# Exploring replacements in a minibinder against a Flavobacterium nuclease-domain protein

The target is the Phage-Barnase-EndoU-ColicinE5/D-RelE like nuclease 3 domain-containing protein from Flavobacterium.

Target sequence: MENEIKQLVEFAKNSKSPVNSKFQICIIDEMEAETIEIKTGFKLVGFKRIIDKFGINHTLKNHGNEDIEKRRGQIAITEEDFELVPQIVKSQNIIYVSKNRMGNHIILYEAIINATFYYVEEVRKGKKELCMATMYKRKPTIIK

Starting minibinder sequence: MEGLSKEQKKMFKKVAKKNNLTEEEVLLIFTLAAKGVFGVDVSNEEALKEVSKLYVEEMVEYIENGKDIEELIKKKQ

Predicted structure:
Amino acid sequence: MENEIKQLVEFAKNSKSPVNSKFQICIIDEMEAETIEIKTGFKLVGFKRIIDKFGINHTLKNHGNEDIEKRRGQIAITEEDFELVPQIVKSQNIIYVSKNRMGNHIILYEAIINATFYYVEEVRKGKKELCMATMYKRKPTIIK
Amino acid sequence: MEGLSKEQKKMFKKVAKKNNLTEEEVLLIFTLAAKGVFGVDVSNEEALKEVSKLYVEEMVEYIENGKDIEELIKKKQ
Repeated sequence: MENEIKQLVEFAKNSKSPVNSKFQICIIDEMEAETIEIKTGFKLVGFKRIIDKFGINHTLKNHGNEDIEKRRGQIAITEEDFELVPQIVKSQNIIYVSKNRMGNHIILYEAIINATFYYVEEVRKGKKELCMATMYKRKPTIIK
Repeated sequence: MEGLSKEQKKMFKKVAKKNNLTEEEVLLIFTLAAKGVFGVDVSNEEALKEVSKLYVEEMVEYIENGKDIEELIKKKQ
């Protein structure tokens, strides 16, 4: 799985084509769907969790610049960080649910790995997809 | 692209040129989509290459028209 995400990131970064490329990370099973429903009220069993070229490039554009992220109190997202997405979502630490400007629900995950990651996926009910929208990270909170 | 017919290779070249992609990028796009559809049930690279040979036309529909590759594969069967 990490190899496929790495290949997708390399394609997304280097391609000049307008064509998208999608990778299905998983299908939401009954156990994960129950956890999501408890926290969100959304019934997402059978939804396809997607990471794609457009989401990767949007993330790098908005959160990949070191100087801009530093002013936000954040760390720039790197290409390697996308390989952590399966681990981030597997934590199931949902901290926020909202709507984006297009009216689609978004789900925000927080996971502490080598930084505190914030991962946003968009619920696309018509397509039965959970698609990566963006990701950002901060230094871990240091206790003491 | 070993194992593809001459007709299949021609289709890949045409899709690549039309969409500003290399032939390798076309195969990558399809391989990533097919792995997601087949999951761990088709767990080796040789099996995925065989699936790729069977579904070249569906791949072209996926890339150019954004059709659901899972639905295209089901319709072929």

All structures here are predicted, and every effect on binding is computed from them rather than measured.

## 1. L28E and I29L

If L28E and I29L are applied to the binder, binding is predicted to drop sharply. In the parent sequence, these helix 2 residues both rest against target F11, with L28 also reaching target Q7 and I29 target S21. The mutant cannot be placed reliably on the target. A charged glutamate probably suits the aromatic ring poorly, though the altered branching at position 29 may also matter. Neither replacement is kept.

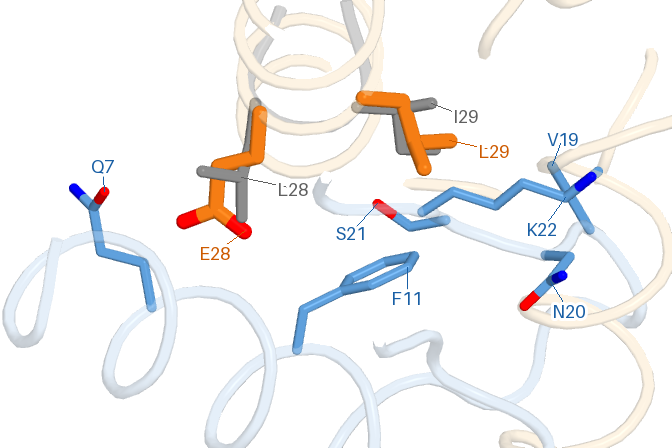
L28E and I29L overlaid on the parent pose, with old side chains in gray, new ones in orange and target residues, including Q7, F11 and S21, in blue. The close-ups each come from a single predicted structure, whose polar contacts are dashed; the text goes by what most predictions agree on, which may be fewer bonds.

## 2. N20E and G36H

By the model's reckoning, the N20E and G36H mutant is a far weaker binder than the parent sequence. Binder N20, in a loop, only grazes target K16 and S17, while the backbone of G36 in helix 2 hydrogen-bonds to target Q24. No dependable binding arrangement emerges for the mutant. Histidine may crowd a spot where glycine allows a close approach, but its effect cannot be separated from that of N20E. Both are dropped.

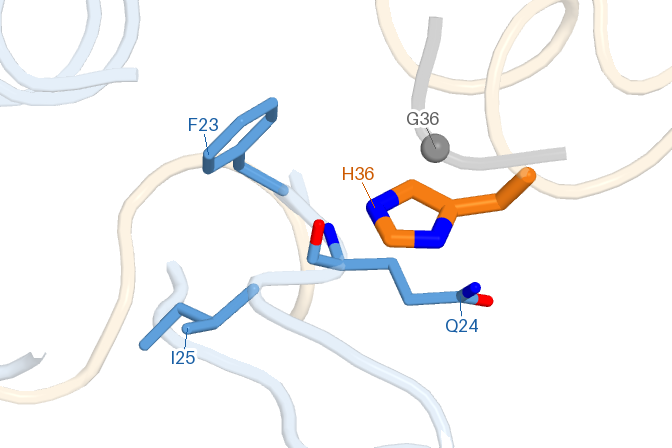
G36H overlaid on the parent pose, beside target F23, Q24 and I25.

## 3. E25W and Y62K

If the binder takes on E25W and Y62K, its engagement with the target is expected to be severely impaired. Binder E25 in helix 2 lies against target F11, and Y62 in helix 4 brushes target K22. The mutant's contacts are too uncertain to read. Tryptophan could be too bulky beside F11, or the new lysine could repel K22. The parent sequence stays.

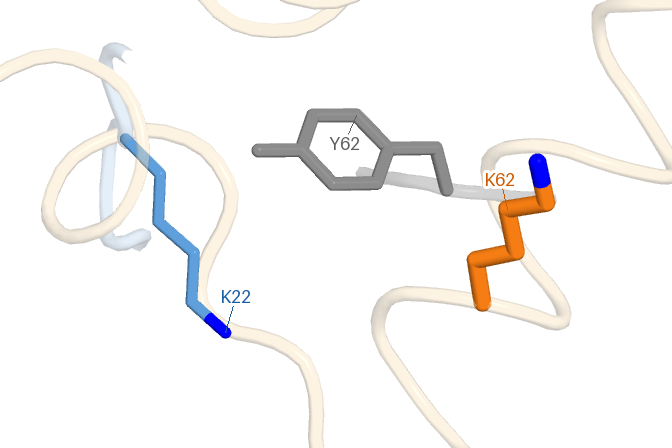
Y62K superimposed on the parent pose, near target K22.

## 4. N19Q and L32N

With N19Q and L32N applied, predicted binding falls steeply. Binder N19 in helix 1 makes a backbone hydrogen bond to target S17 and touches V19, while L32 in helix 2 nestles against target E4, L8 and F23. The model finds no convincing placement for the mutant. A polar amide plausibly fits that largely hydrophobic patch less well than leucine, although N19Q may share the blame. The pair is discarded.

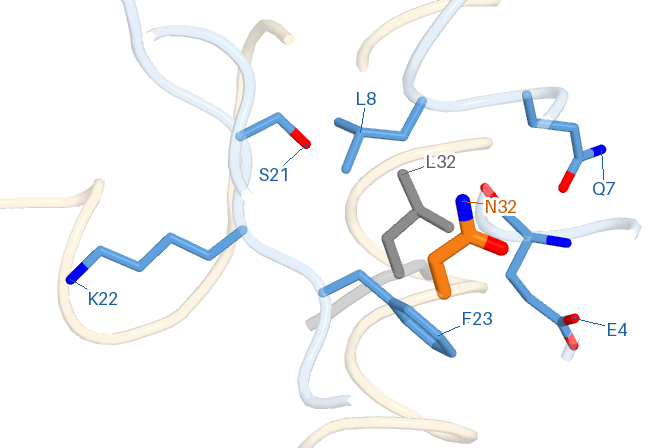
L32N overlaid on the parent pose, among target residues including E4, L8 and F23.

## 5. E25T and D68E

The model rates the E25T and D68E mutant a much weaker binder than the parent sequence. Beforehand, binder E25 contacts target F11, and D68, in a binder loop, forms a salt bridge with target K48. Afterwards, the binding geometry is unresolved. Threonine may be too short to cover the ring, and glutamate may misplace the charge at position 68. Neither is carried forward.

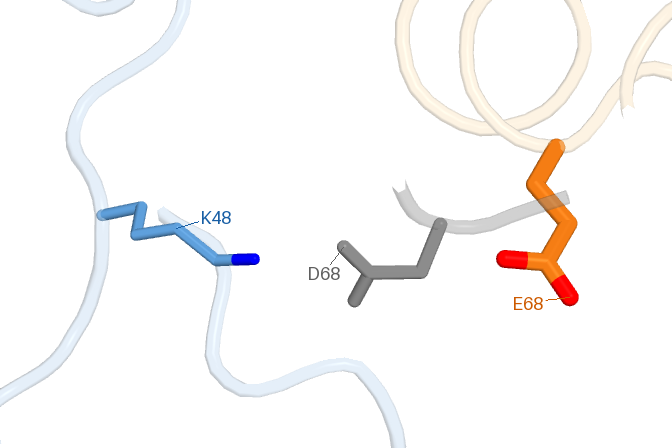
D68E superimposed on the parent pose, beside target K48.

## 6. L21A

If the binder takes on L21A, its modelled engagement is greatly impaired. L21 reaches from a binder loop to target F11, S17 and V19, whereas the alanine mutant has no trustworthy fit. Since this replacement comes alone, the loss belongs to position 21. A methyl group is probably too small to fill the space between those target residues, and leucine is retained.

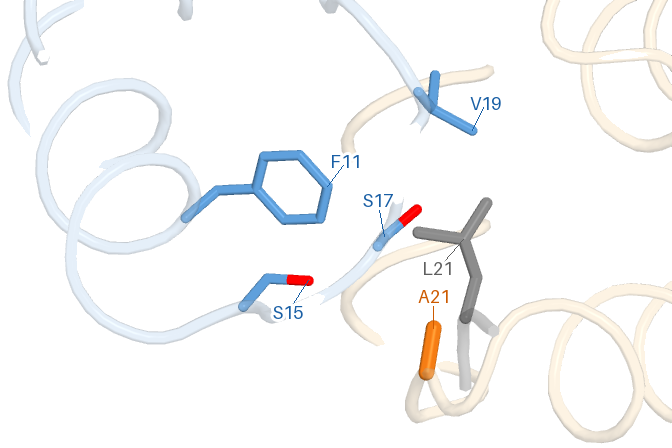
L21A with target F11, S15, S17 and V19.

## 7. G36S and L72Y

If G36S and L72Y are applied, binding is predicted to go down. The backbone of binder G36 hydrogen-bonds to target Q24, while L72 in helix 5 has no consistent partner on the target. The mutant's placement is uncertain. Even a small side chain may be unwelcome at position 36, or tyrosine may disturb the binder's own packing. The parent sequence stands.

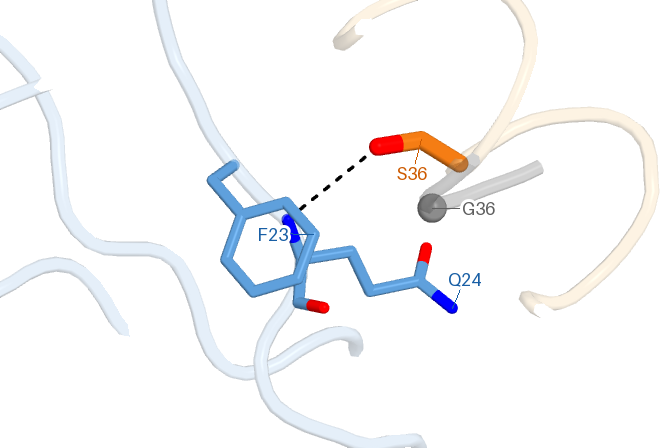
G36S beside target F23 and Q24.

## 8. L32R

By the model's reckoning, the L32R mutant binds far more weakly than the parent sequence. The leucine's contacts with target E4, L8 and F23 give way to a poorly defined complex. Arginine could in principle pair with E4, but the result suggests that a snug hydrophobic fit matters more here. L32 remains.

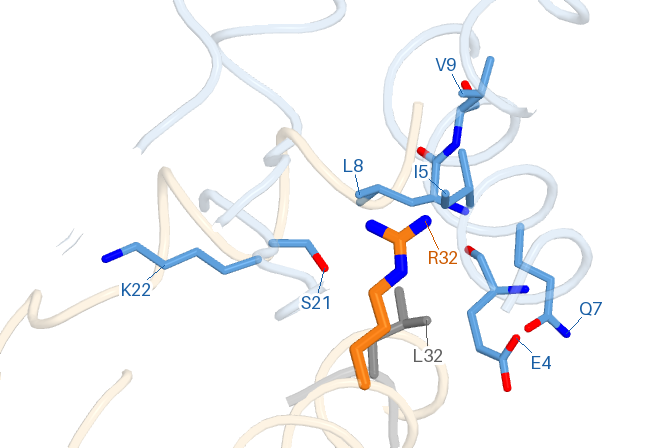
L32R overlaid on the parent pose, near target residues including E4, Q7 and L8.

## 9. L21M and G36S

If the binder takes on L21M and G36S, its engagement is expected to be impaired. Binder M21 keeps the leucine's contacts with target F11, S17 and V19. Binder S36 rests against target Q24 and hydrogen-bonds to its backbone, in place of the bond from the glycine backbone, and binder Y62 gains a hydrogen bond to the backbone of target K22.

These contacts do not explain the decline. Both mutants containing G36S lose ground, which casts suspicion on serine without isolating it. Neither replacement is kept.

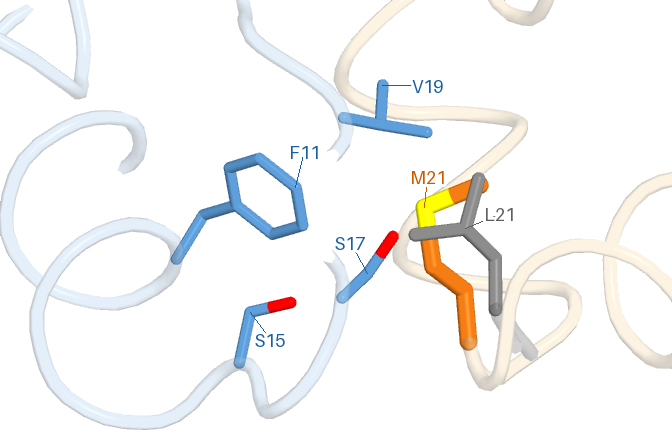
L21M with target F11, S15, S17 and V19.

## 10. L32I

Applying L32I sends predicted binding far down. Binder L32 fits against target E4, L8 and F23, yet its isomer yields no reliable complex. Isoleucine is similarly hydrophobic but branches closer to the backbone, so this site appears to select for shape as well as chemistry. The starting design remains the parent sequence.

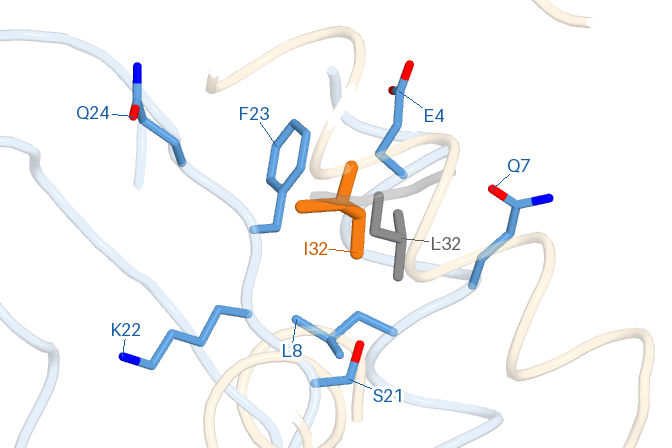
L32I superimposed on the parent pose, among target residues including E4, L8 and F23.

## 11. V42S and Y55D

The model judges the V42S and Y55D mutant a stronger binder than the parent sequence. Neither loop position holds a lasting contact with the target, before or after, but the binder shifts. Its G36 backbone gains a hydrogen bond to target K48, and its V40 meets target Q24. Meanwhile, binder N19 lets go of target S17 and V19, and binder L21 leaves target F11.

The benefit is presumably indirect, perhaps because these polar side chains change how the loops settle. Both replacements enter the parent sequence.

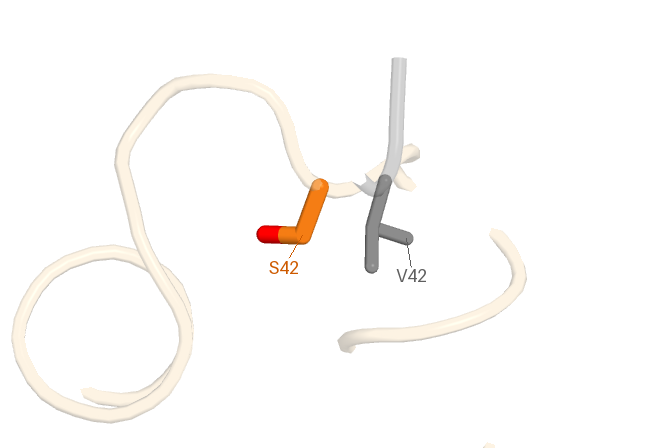
V42S, with no target residue near enough to be drawn.

## 12. I29M and A34V

If the binder takes on I29M and A34V, its engagement is predicted to be enhanced. In the current parent sequence, I29 touches only target F11, whereas M29 spans target F11 and V19. Position 34, also in helix 2, makes no regular target contact with either side chain. The binder shifts again, restoring the N19 and L21 contacts lost in mutant 11 and giving up those gained by G36 and V40.

Flexible methionine may follow this hydrophobic surface more closely, though valine could contribute from within the binder. Both are carried forward.

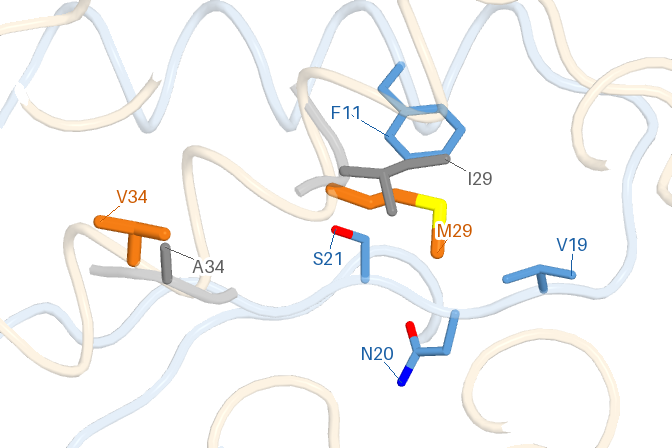
I29M and A34V with target F11, V19, N20 and S21.

## 13. M29I and V37Q

If M29I and V37Q are applied, computed binding stays about flat. Back at position 29, isoleucine keeps target F11 but loses target V19. In helix 2, Q37 skims target Q24 and K48, where valine has no persistent contact. Binder D68 trades a salt bridge with target K22 for one with K48 and escapes the like charge of target E129, while binder L32 loses target F23.

Gains and losses may cancel, or methionine may offer little over isoleucine. The parent sequence keeps M29 and V37.

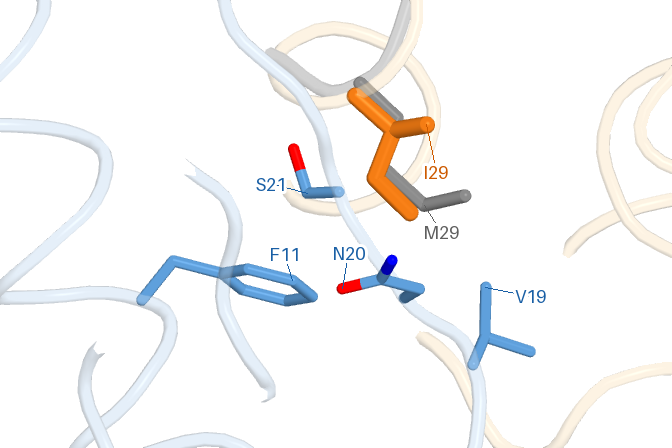
M29I with target F11, V19, N20 and S21.

## 14. E58D

By the model's reckoning, the E58D mutant is a stronger binder than the parent sequence. This helix 4 position has no stable target contact with either acid. Elsewhere, binder D68 gains a salt bridge with target K48, binder L32 and V40 lose contact with target F23, and binder G36 loses its backbone hydrogen bond to target Q24.

The shorter side chain may subtly adjust the binder in favor of that salt bridge, though the contacts alone do not settle the cause. E58D joins the parent sequence.

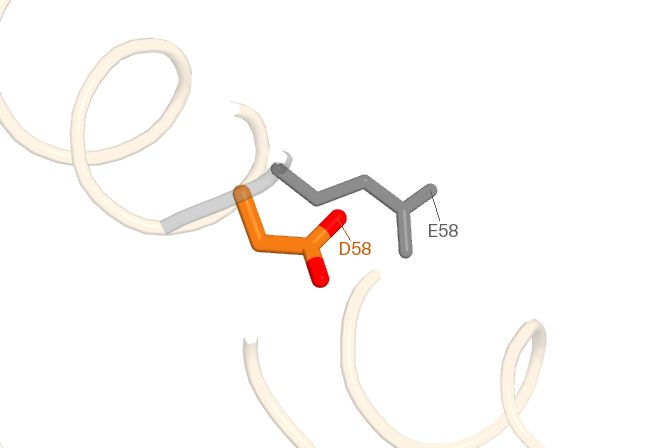
E58D with the earlier binder overlaid on the new pose and no target residue close enough to show.

## 15. N20G and D58E

If the binder takes on N20G and D58E, its engagement is expected to suffer badly. Binder N20 lightly touches target K16 and S17, glycine grazes only S17, and position 58 still lacks a regular partner. Binder L32 and V40 regain target F23 and binder D68 gains a salt bridge with target K22, but binder N19 loses target V19.

Undoing E58D probably accounts for part of the loss. Its size suggests that glycine adds to it, perhaps by loosening the loop between N19 and L21. Both replacements are dropped.

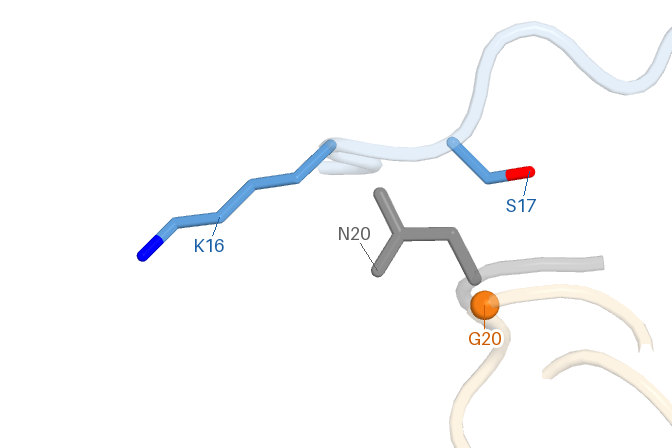
N20G beside target K16 and S17.

## 16. N20Q and E25L

With N20Q and E25L applied, binding is predicted to fall sharply. In the parent sequence, N20 sits at the edge of target K16 and S17, and E25 leans on target F11. The mutant has no well-defined position on the target. Leucine looks a natural partner for an aromatic ring, but glutamate may supply more than a contact surface, or glutamine may upset the loop. The parent sequence is unchanged.

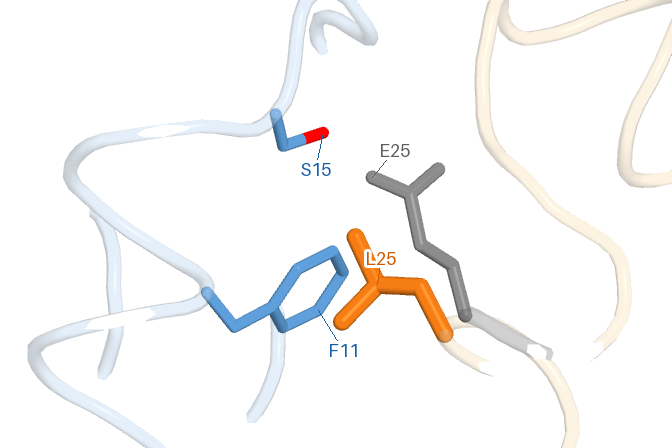
E25L overlaid on the parent pose, near target F11 and S15.

## 17. L32D and K35L

The model rates the L32D and K35L mutant a far weaker binder than the parent sequence. Binder L32 contacts target E4 and L8, and K35, a helical turn away, lies against E4 and forms a salt bridge with it. The mutant's arrangement cannot be trusted, but the chemistry suggests a cause: a negative charge arrives near E4 just as its positive partner disappears. Neither replacement is retained.

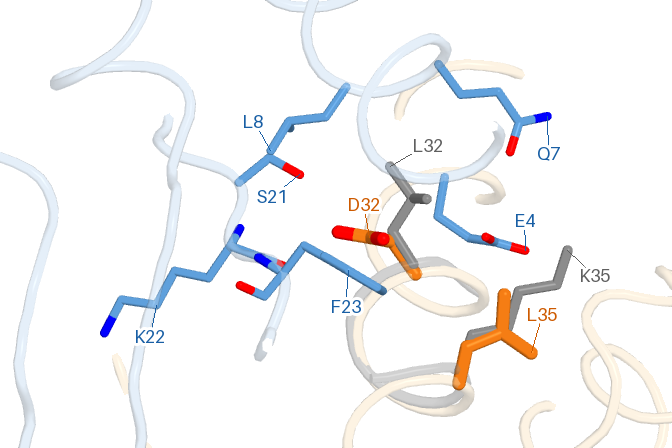
L32D and K35L superimposed on the parent pose, near target residues including E4, L8 and F23.

## 18. E25Q

If the binder takes on E25Q, its modelled engagement is severely impaired. Binder E25 rests on target F11, whereas Q25, in a different binding pose, hydrogen-bonds to target Q7 and E10 and lies against Q7. The two side chains are nearly the same size, so the negative charge may help favor the parent's orientation. New hydrogen bonds need not mean a better interface, and E25 stays.

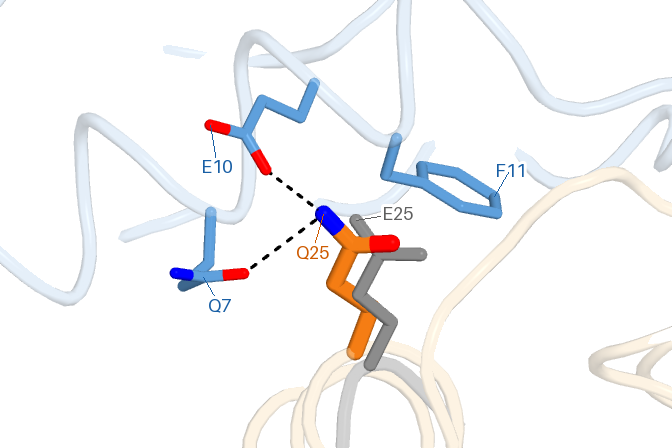
E25Q with the earlier binder overlaid on the new pose, beside target Q7, E10 and F11.

## The resulting design

The best design overall is mutant 14, which carries I29M, A34V, V42S, Y55D and E58D. It is predicted to bind far better than the starting design, and its interface is modelled with confidence.

Final sequence: MEGLSKEQKKMFKKVAKKNNLTEEEVLLMFTLAVKGVFGVDSSNEEALKEVSKLDVEDMVEYIENGKDIEELIKKKQ

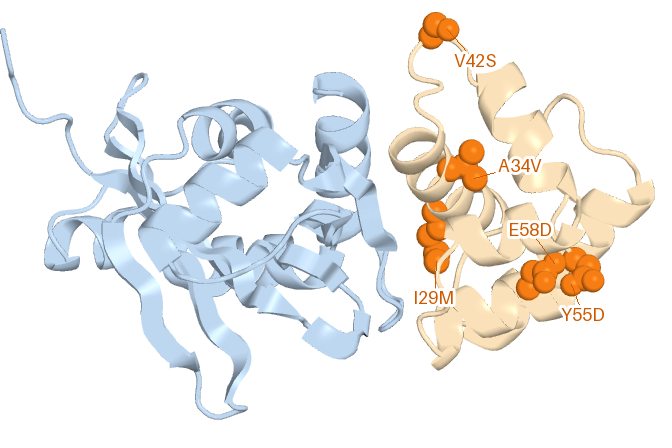
The whole final complex, with the target in pale blue, the binder in pale orange and side chains that differ from the start as orange spheres.

## What this target wants from a binder

The predictions favor hydrophobic cover around target F11, supplied by binder L21, L28 and M29, with isoleucine a plausible alternative at position 29. They favor glutamate at binder position 25 beside the same ring, and leucine at position 32 against target E4 and L8. Binder N19, M29 and I63 cover target V19, and N19 adds a backbone hydrogen bond to target S17. Complementary charges complete the interface: binder K35 pairs with target E4, and binder D68 and E70 with target K48.

The clearest changes to avoid in the binder are shrinking L21 to alanine, neutralizing E25, and giving position 32 a charge or different branching. Replacing N20 or G36 also looks unfavorable, although that evidence comes only from paired replacements. The predictions favor preserving the central contacts while exploring the positions around them, since every improved mutant includes a replacement that makes no sustained contact with the target.